Scientist: The target is the ribosomal subunit interface protein from Flavobacteriales: MQININTDNHIEGAGRIENYFSEVLHNALKRFEDKITSLEVYLGDENADKTKGADKRCTIEARVNGMNPLAVTNHAESVEFAIKGAADKMKHLLEHTFDKIRTH

The starting binder is a nanobody: QVQLQESGGGLVQAGGSLRLSCTTSGFTSSISGVSWFRQAPGEEREFVGAIYTLGSITDYADSVKGRFTISRDNAKNTFYLQMNSLKTEDTAVYYCAAIRLTLSGKLRAYYYWGQGTQVTVSS

Modelled complex:
Amino acid sequence: MQININTDNHIEGAGRIENYFSEVLHNALKRFEDKITSLEVYLGDENADKTKGADKRCTIEARVNGMNPLAVTNHAESVEFAIKGAADKMKHLLEHTFDKIRTH
Amino acid sequence: QVQLQESGGGLVQAGGSLRLSCTTSGFTSSISGVSWFRQAPGEEREFVGAIYTLGSITDYADSVKGRFTISRDNAKNTFYLQMNSLKTEDTAVYYCAAIRLTLSGKLRAYYYWGQGTQVTVSS
Repeated sequence: MQININTDNHIEGAGRIENYFSEVLHNALKRFEDKITSLEVYLGDENADKTKGADKRCTIEARVNGMNPLAVTNHAESVEFAIKGAADKMKHLLEHTFDKIRTH
Repeated sequence: QVQLQESGGGLVQAGGSLRLSCTTSGFTSSISGVSWFRQAPGEEREFVGAIYTLGSITDYADSVKGRFTISRDNAKNTFYLQMNSLKTEDTAVYYCAAIRLTLSGKLRAYYYWGQGTQVTVSS
């Protein structure tokens, strides 16, 4: 399962931050890692001047073997919780998807 | 104002153990993690390891894997670096740094540095 996180290449320790979030995603989606070919992670800030409320956005696009891509979006007050919440939404979407198509 | 203070440095013989503490204060929001760095005289600052608050994920430089352990006291704003099997090459000033991630058009990491604590490993 390949994970691509769209970050600013100019941040100090960018590789370590990408590894951190990749491990968060691996841990959350471990059950499906052999079915997912790639994850694309898109981050946004809907209100950059204010840190109150759920203004950080994370969209995860999953490329799943033999299926059209799946996507989820989550908003939170921090980048970490935006990513974690989106990962949890993707996990539930995958559980629902594969539980629906199981024949045994 | 965000403040970090290291403690627990000192003189220790090779093969010995030492535990450093990093106390954090003044944060108005959650930090993303704490990193430990070290700097020997005349050398560049070297990454030692980190603990990230989400998922309690740890990362270590190859030179310290298996010997150093980073942990957090959830009841306190304190992070620890347990150093075992110390070598003379581990002699350095050790810094803790808090990581805060922000998103203002782009993902950015801000590092908040402590003052440092001296660790000296004698043969």

Where do they meet?

Colleague: Mainly along the target helices bearing Ile17, Tyr20, Phe21, Val24, Val79 and Glu80, which the binder covers with its CDR2 and CDR3 loops. Numbering runs sequentially along each chain, without an antibody scheme. Every structure, gain, loss and unchanged result here is a computational estimate rather than a measurement.

Scientist: What happens with the binder mutations T53Y and L107Y?

Colleague: The calculation strongly disfavors this mutant. In the parent sequence, Thr53 only grazes target Tyr20, while Leu107 nestles against target Thr7, Ile17, Phe21 and Val79. Tyrosine may crowd that patch, but the mutant cannot be placed reliably.

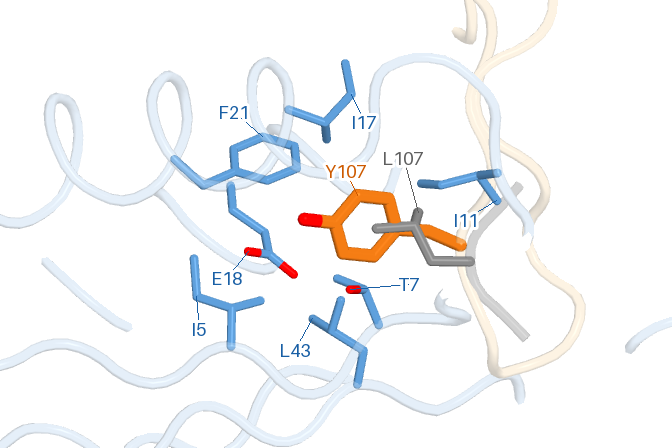
L107Y overlaid on the parent pose near target Thr7, Ile17 and Phe21, with the old side chain gray, the new one orange and target residues blue. Each close-up shows one of several predicted models, with close polar atoms joined by dashes; some don't hold up in repeat predictions, and the text doesn't count them.

Scientist: And Y52A with A109S?

Colleague: They are predicted to impair binding severely. Binder Tyr52 lies against target Ile17 and Tyr20, whereas Ala109 just brushes target Ile11 and Glu12. Losing the aromatic ring is the likelier cause, though the mutations are not separated.

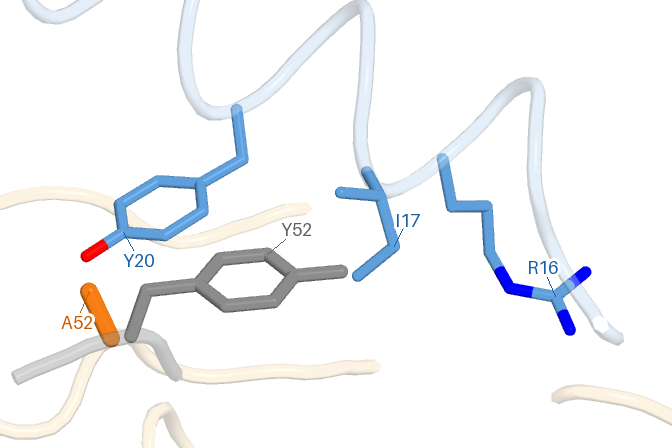
Y52A on the parent pose, beside target Arg16, Ile17 and Tyr20.

Scientist: What about S104N and Y111S?

Colleague: That pair is heavily disfavored. Binder Ser104 has no lasting contact, but Tyr111 rests on target Glu12 and hydrogen-bonds to its backbone. Serine may be too short to do either.

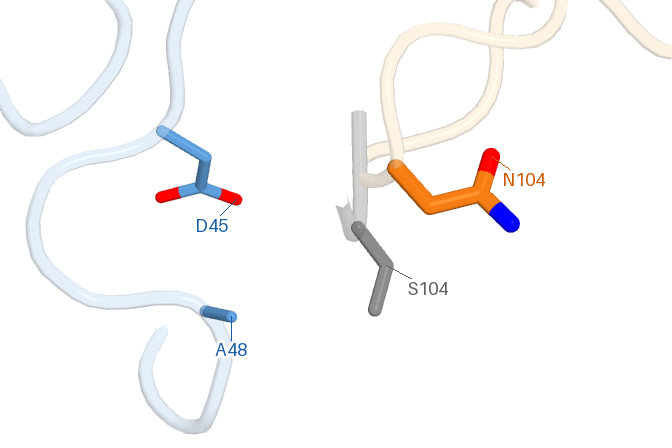
S104N on the parent pose, near target Asp45 and Ala48.

Scientist: How do L54F and L107P fare?

Colleague: Predicted binding is greatly impaired. Binder Leu54 fits among target Tyr20, Val24, Glu80 and Lys84, where phenylalanine may be too bulky. Proline could also distort CDR3 and give up Leu107's hydrophobic contacts.

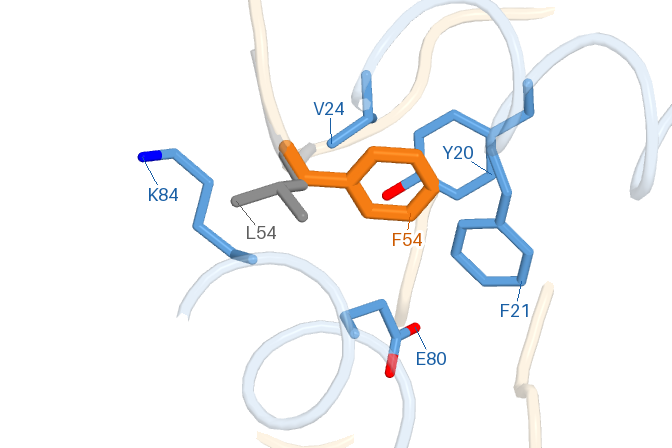
L54F on the parent pose, among target Tyr20, Val24, Glu80 and Lys84.

Scientist: Suppose L107Y comes with Y111F?

Colleague: The calculation strongly disfavors it. Phenylalanine lacks the hydroxyl that could bond to target Glu12, and tyrosine again replaces the leucine facing target Ile17 and Phe21. Suspicion of L107Y grows, without proof.

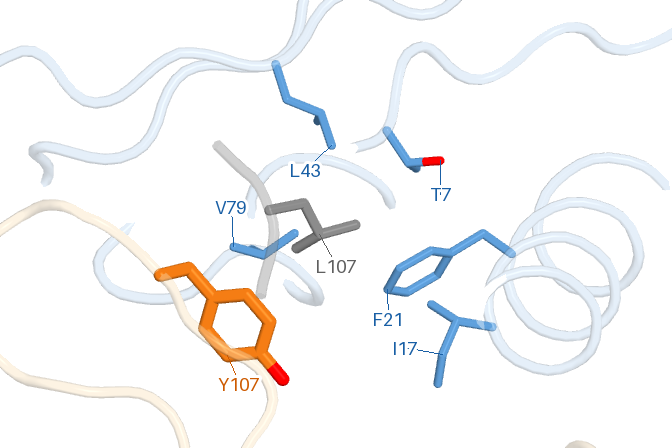
L107Y on the parent pose, facing target Ile17, Phe21 and Val79.

Scientist: What do Y52E and L101D do?

Colleague: They are predicted to impair binding sharply. Binder Tyr52 and Leu101 both cover target Ile17, and Leu101 also meets target Phe21. Burying carboxylates there would probably cost hydration with no compensating partner.

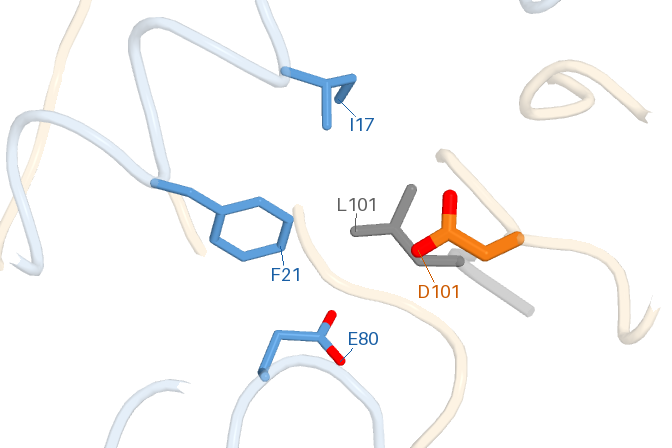
L101D on the parent pose, near target Ile17, Phe21 and Glu80.

Scientist: And L107E with Y111R?

Colleague: This mutant is strongly disfavored, with no dependable bound structure. Glutamate brings charge to the greasy patch that binder Leu107 occupies, and arginine may not reproduce Tyr111's fit against target Glu12.

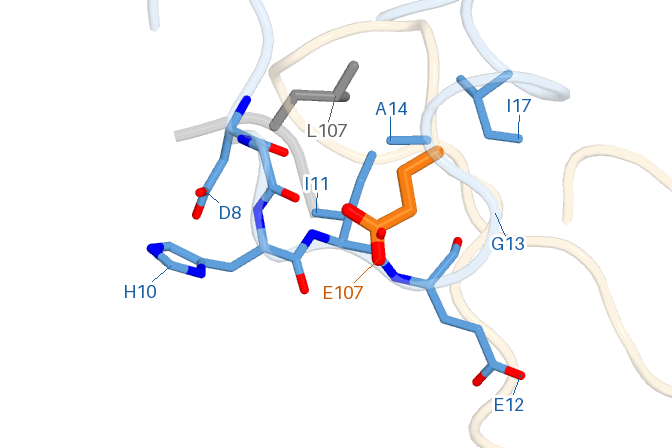
L107E on the parent pose, near target Ile11, Glu12 and Ile17.

Scientist: How about Y110D and Y111D?

Colleague: The calculation disfavors them by a wide margin. Of these CDR3 tyrosines, only Tyr111 consistently touches the target. Aspartate there removes the ring and might be repelled by target Glu12.

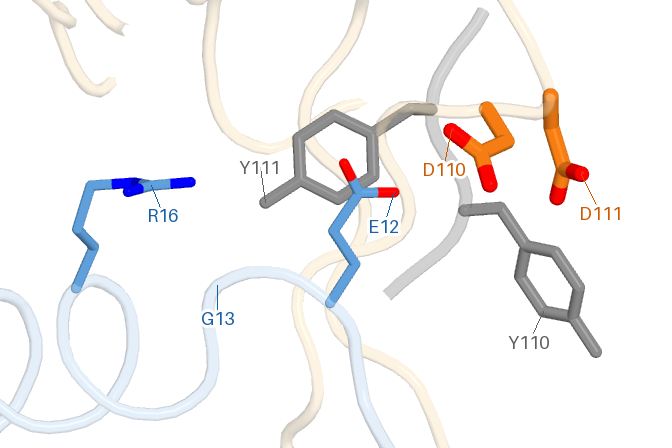
Y110D and Y111D on the parent pose, near target Glu12, Gly13 and Arg16.

Scientist: What comes of L54I with R108K?

Colleague: Predicted binding is essentially unchanged, so the parent sequence stays. Binder Ile54 still meets target Tyr20, Val24, Glu80 and Lys84, though its backbone hydrogen bond to Tyr20 is gone. Lys108 drops arginine's contact with target Ile11. Neither lost interaction appears essential.

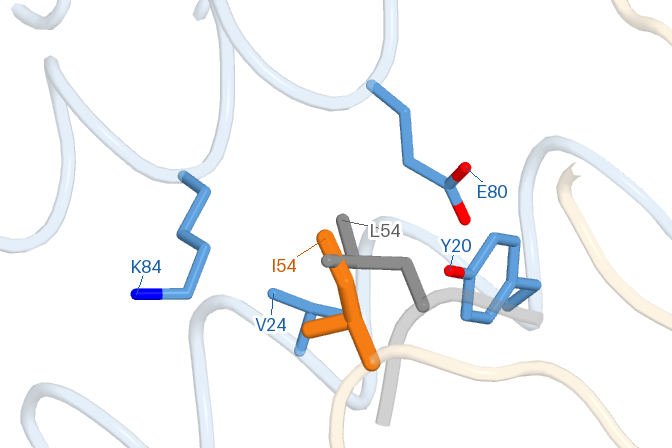
L54I among target Tyr20, Val24, Glu80 and Lys84.

Scientist: And I57T with Y111G?

Colleague: Together they are predicted to impair binding greatly. Binder Ile57, in CDR2, lies along target Tyr20, Glu23 and Val24. Threonine offers less nonpolar surface, and glycine leaves no side chain for target Glu12, so either could contribute.

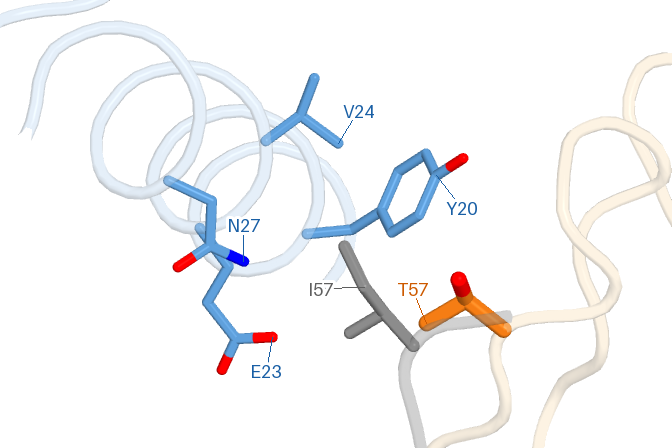
I57T beside target Tyr20, Glu23, Val24 and Asn27.

Scientist: What about L101N and L103N?

Colleague: The pair is heavily disfavored. Binder Leu101 covers target Ile17 and Phe21, while Leu103 reaches target Leu43, Gly44, Asp45 and Lys56 on the strands, plus Val79. Asparagine is not much smaller than leucine, so its polarity is a plausible problem.

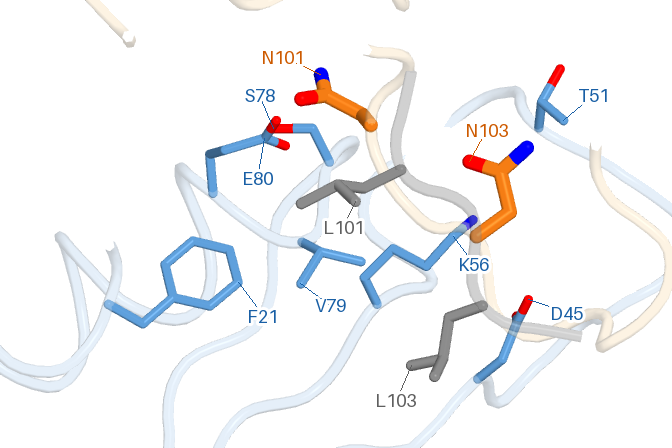
L101N and L103N on the parent pose, near target Phe21, Asp45, Lys56 and Val79.

Scientist: How do T53G and T102E compare with the parent sequence?

Colleague: They are strongly disfavored, which the contacts do not explain. Binder Thr53 scarcely reaches target Tyr20, and Thr102 has no regular target partner. A change in loop shape is one possibility.

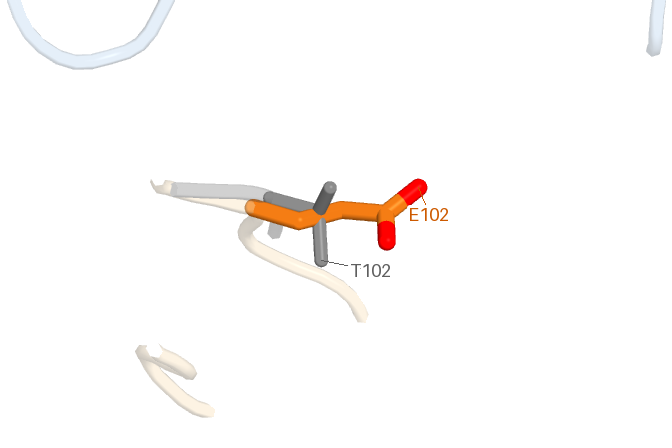
T102E, with no target residue close enough to be drawn.

Scientist: And I99D with L107W?

Colleague: Modelled binding is severely impaired. Binder Ile99 only skims target Ile17, but aspartate would put a charge beside that hydrophobic residue. Tryptophan may also overfill Leu107's space against target Phe21.

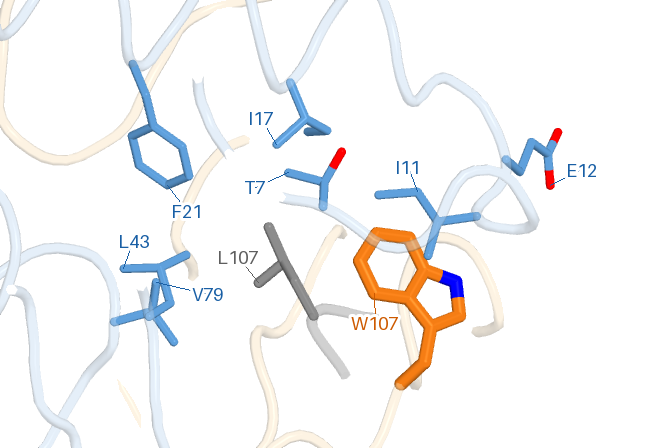
L107W on the parent pose, near target Ile17, Phe21, Leu43 and Val79.

Scientist: What do S32A and S104E do?

Colleague: They are predicted to improve binding, and this mutant becomes the parent sequence. In CDR1, Ser32's hydrogen bond to target Glu80 gives way to faint alanine contacts with target Tyr20 and Glu80. Binder position 104 has no stable contact before or after, so the contacts leave the gain unexplained.

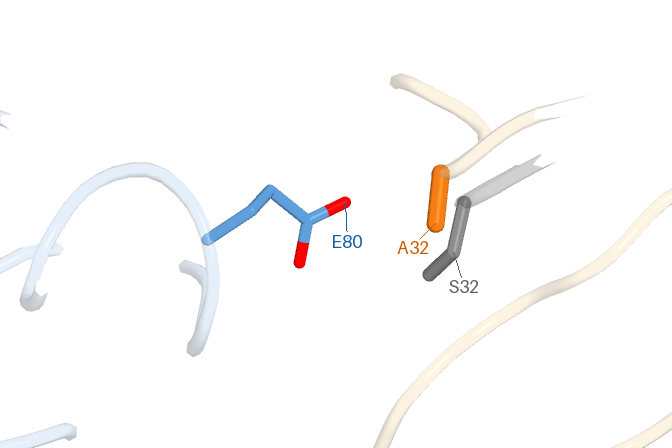
S32A beside target Glu80.

Scientist: How about A32L with L107K?

Colleague: The calculation strongly disfavors them against the new parent sequence. Leucine may not fit where binder Ala32 grazes target Tyr20 and Glu80, and lysine brings a charge to Leu107's place against target Ile17 and Phe21.

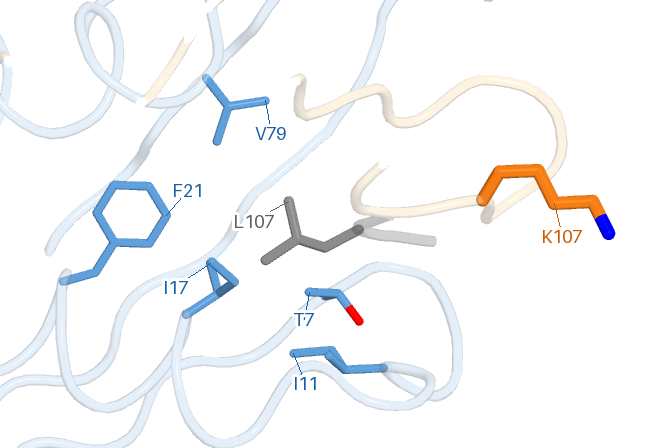
L107K on the parent pose, near target Ile17, Phe21 and Val79.

Scientist: And Y52V with K106H?

Colleague: A large impairment of binding is predicted. Binder Lys106, which initially touches target Asp8, has no persistent contact in this parent sequence. That points toward Y52V: valine is hydrophobic, but probably too short to span target Ile17 and Tyr20.

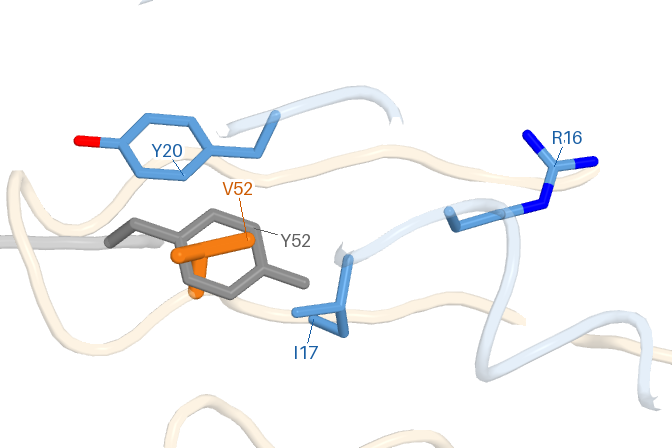
Y52V beside target Arg16, Ile17 and Tyr20.

Scientist: What happens with K106G and Y110D?

Colleague: The calculation favors this mutant, and both mutations join the parent sequence. Neither old side chain holds the target. Gly106 now lightly touches target Asn9 and Ile11, while Asp110 stays unengaged. Elsewhere, binder Asp59 gains packing and a salt bridge with target Arg16, as Leu103 loses target Asp45 and Leu107 loses target Val79. The binder may be settling differently, though neither mutation alone can be credited. Tolerance of Y110D here suggests that Y111D is the more harmful half of their earlier pairing.

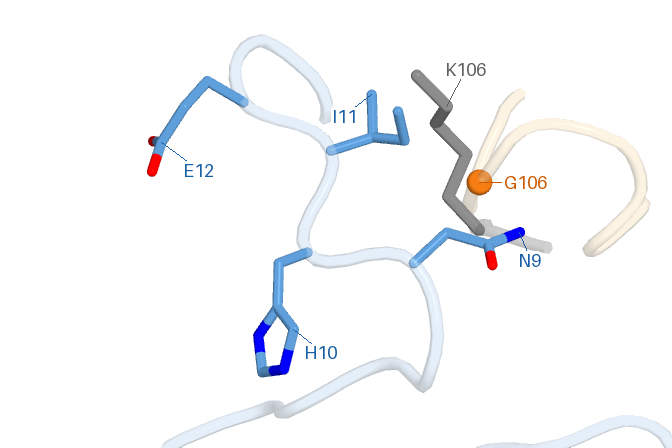
K106G near target Asn9, His10, Ile11 and Glu12.

Scientist: What about T53N and S56G?

Colleague: They are predicted to improve binding, and both are kept. Binder Thr53 brushes target Glu80 in this parent sequence, and Asn53 brushes target Tyr20 as well. Position 56 makes no lasting contact either way. Binder Leu54 recovers the backbone hydrogen bond to Tyr20 seen in the starting design, perhaps through an adjustment of CDR2.

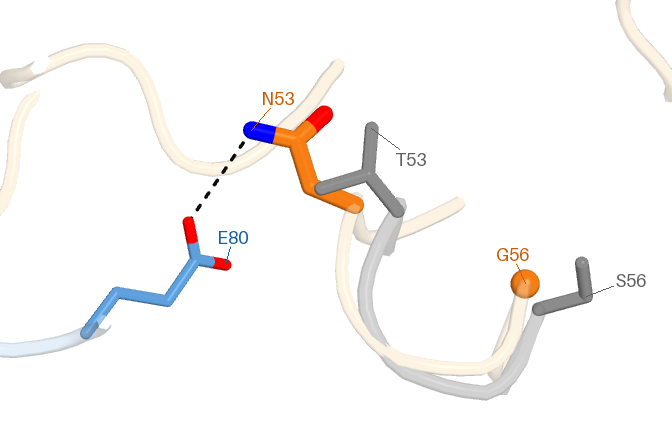
T53N and S56G, with target Glu80.

Scientist: Which design comes out best overall?

Colleague: The one carrying S32A, T53N, S56G, S104E, K106G and Y110D. It is strongly favored over the start, and its interface is confidently predicted: QVQLQESGGGLVQAGGSLRLSCTTSGFTSSIAGVSWFRQAPGEEREFVGAIYNLGGITDYADSVKGRFTISRDNAKNTFYLQMNSLKTEDTAVYYCAAIRLTLEGGLRADYYWGQGTQVTVSS

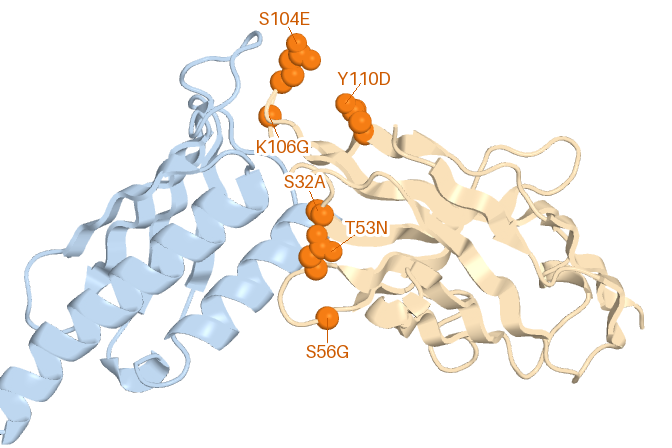
The final complex, with the target pale blue, the binder pale orange and side chains that differ from the start as orange spheres.

Scientist: So what does this target want from a binder?

Colleague: The predictions favor well-fitted hydrophobic cover over target Ile17, Tyr20, Phe21 and Val24. In CDR2, that means an aromatic ring at 52 and branched aliphatic side chains at 54 and 57. In CDR3, it means leucines at 101 and 107, with Leu103 reaching the target's strands and Ala109 against target Ile17. At the edge, binder Phe47 and the acidic Asp59 engage target Arg16.

Because the mutations come in pairs, these preferences are inferences. Still, the calculation disfavors mutants that shrink Tyr52, make the CDR3 leucines polar, or put an aromatic ring, proline or charge at 107. Every mutant replacing Tyr111 is disfavored too, although that residue is not among the final design's main contacts. What the predictions favor is keeping the hydrophobic contacts intact and varying the loop positions around them, bearing in mind that even those do not accept every change.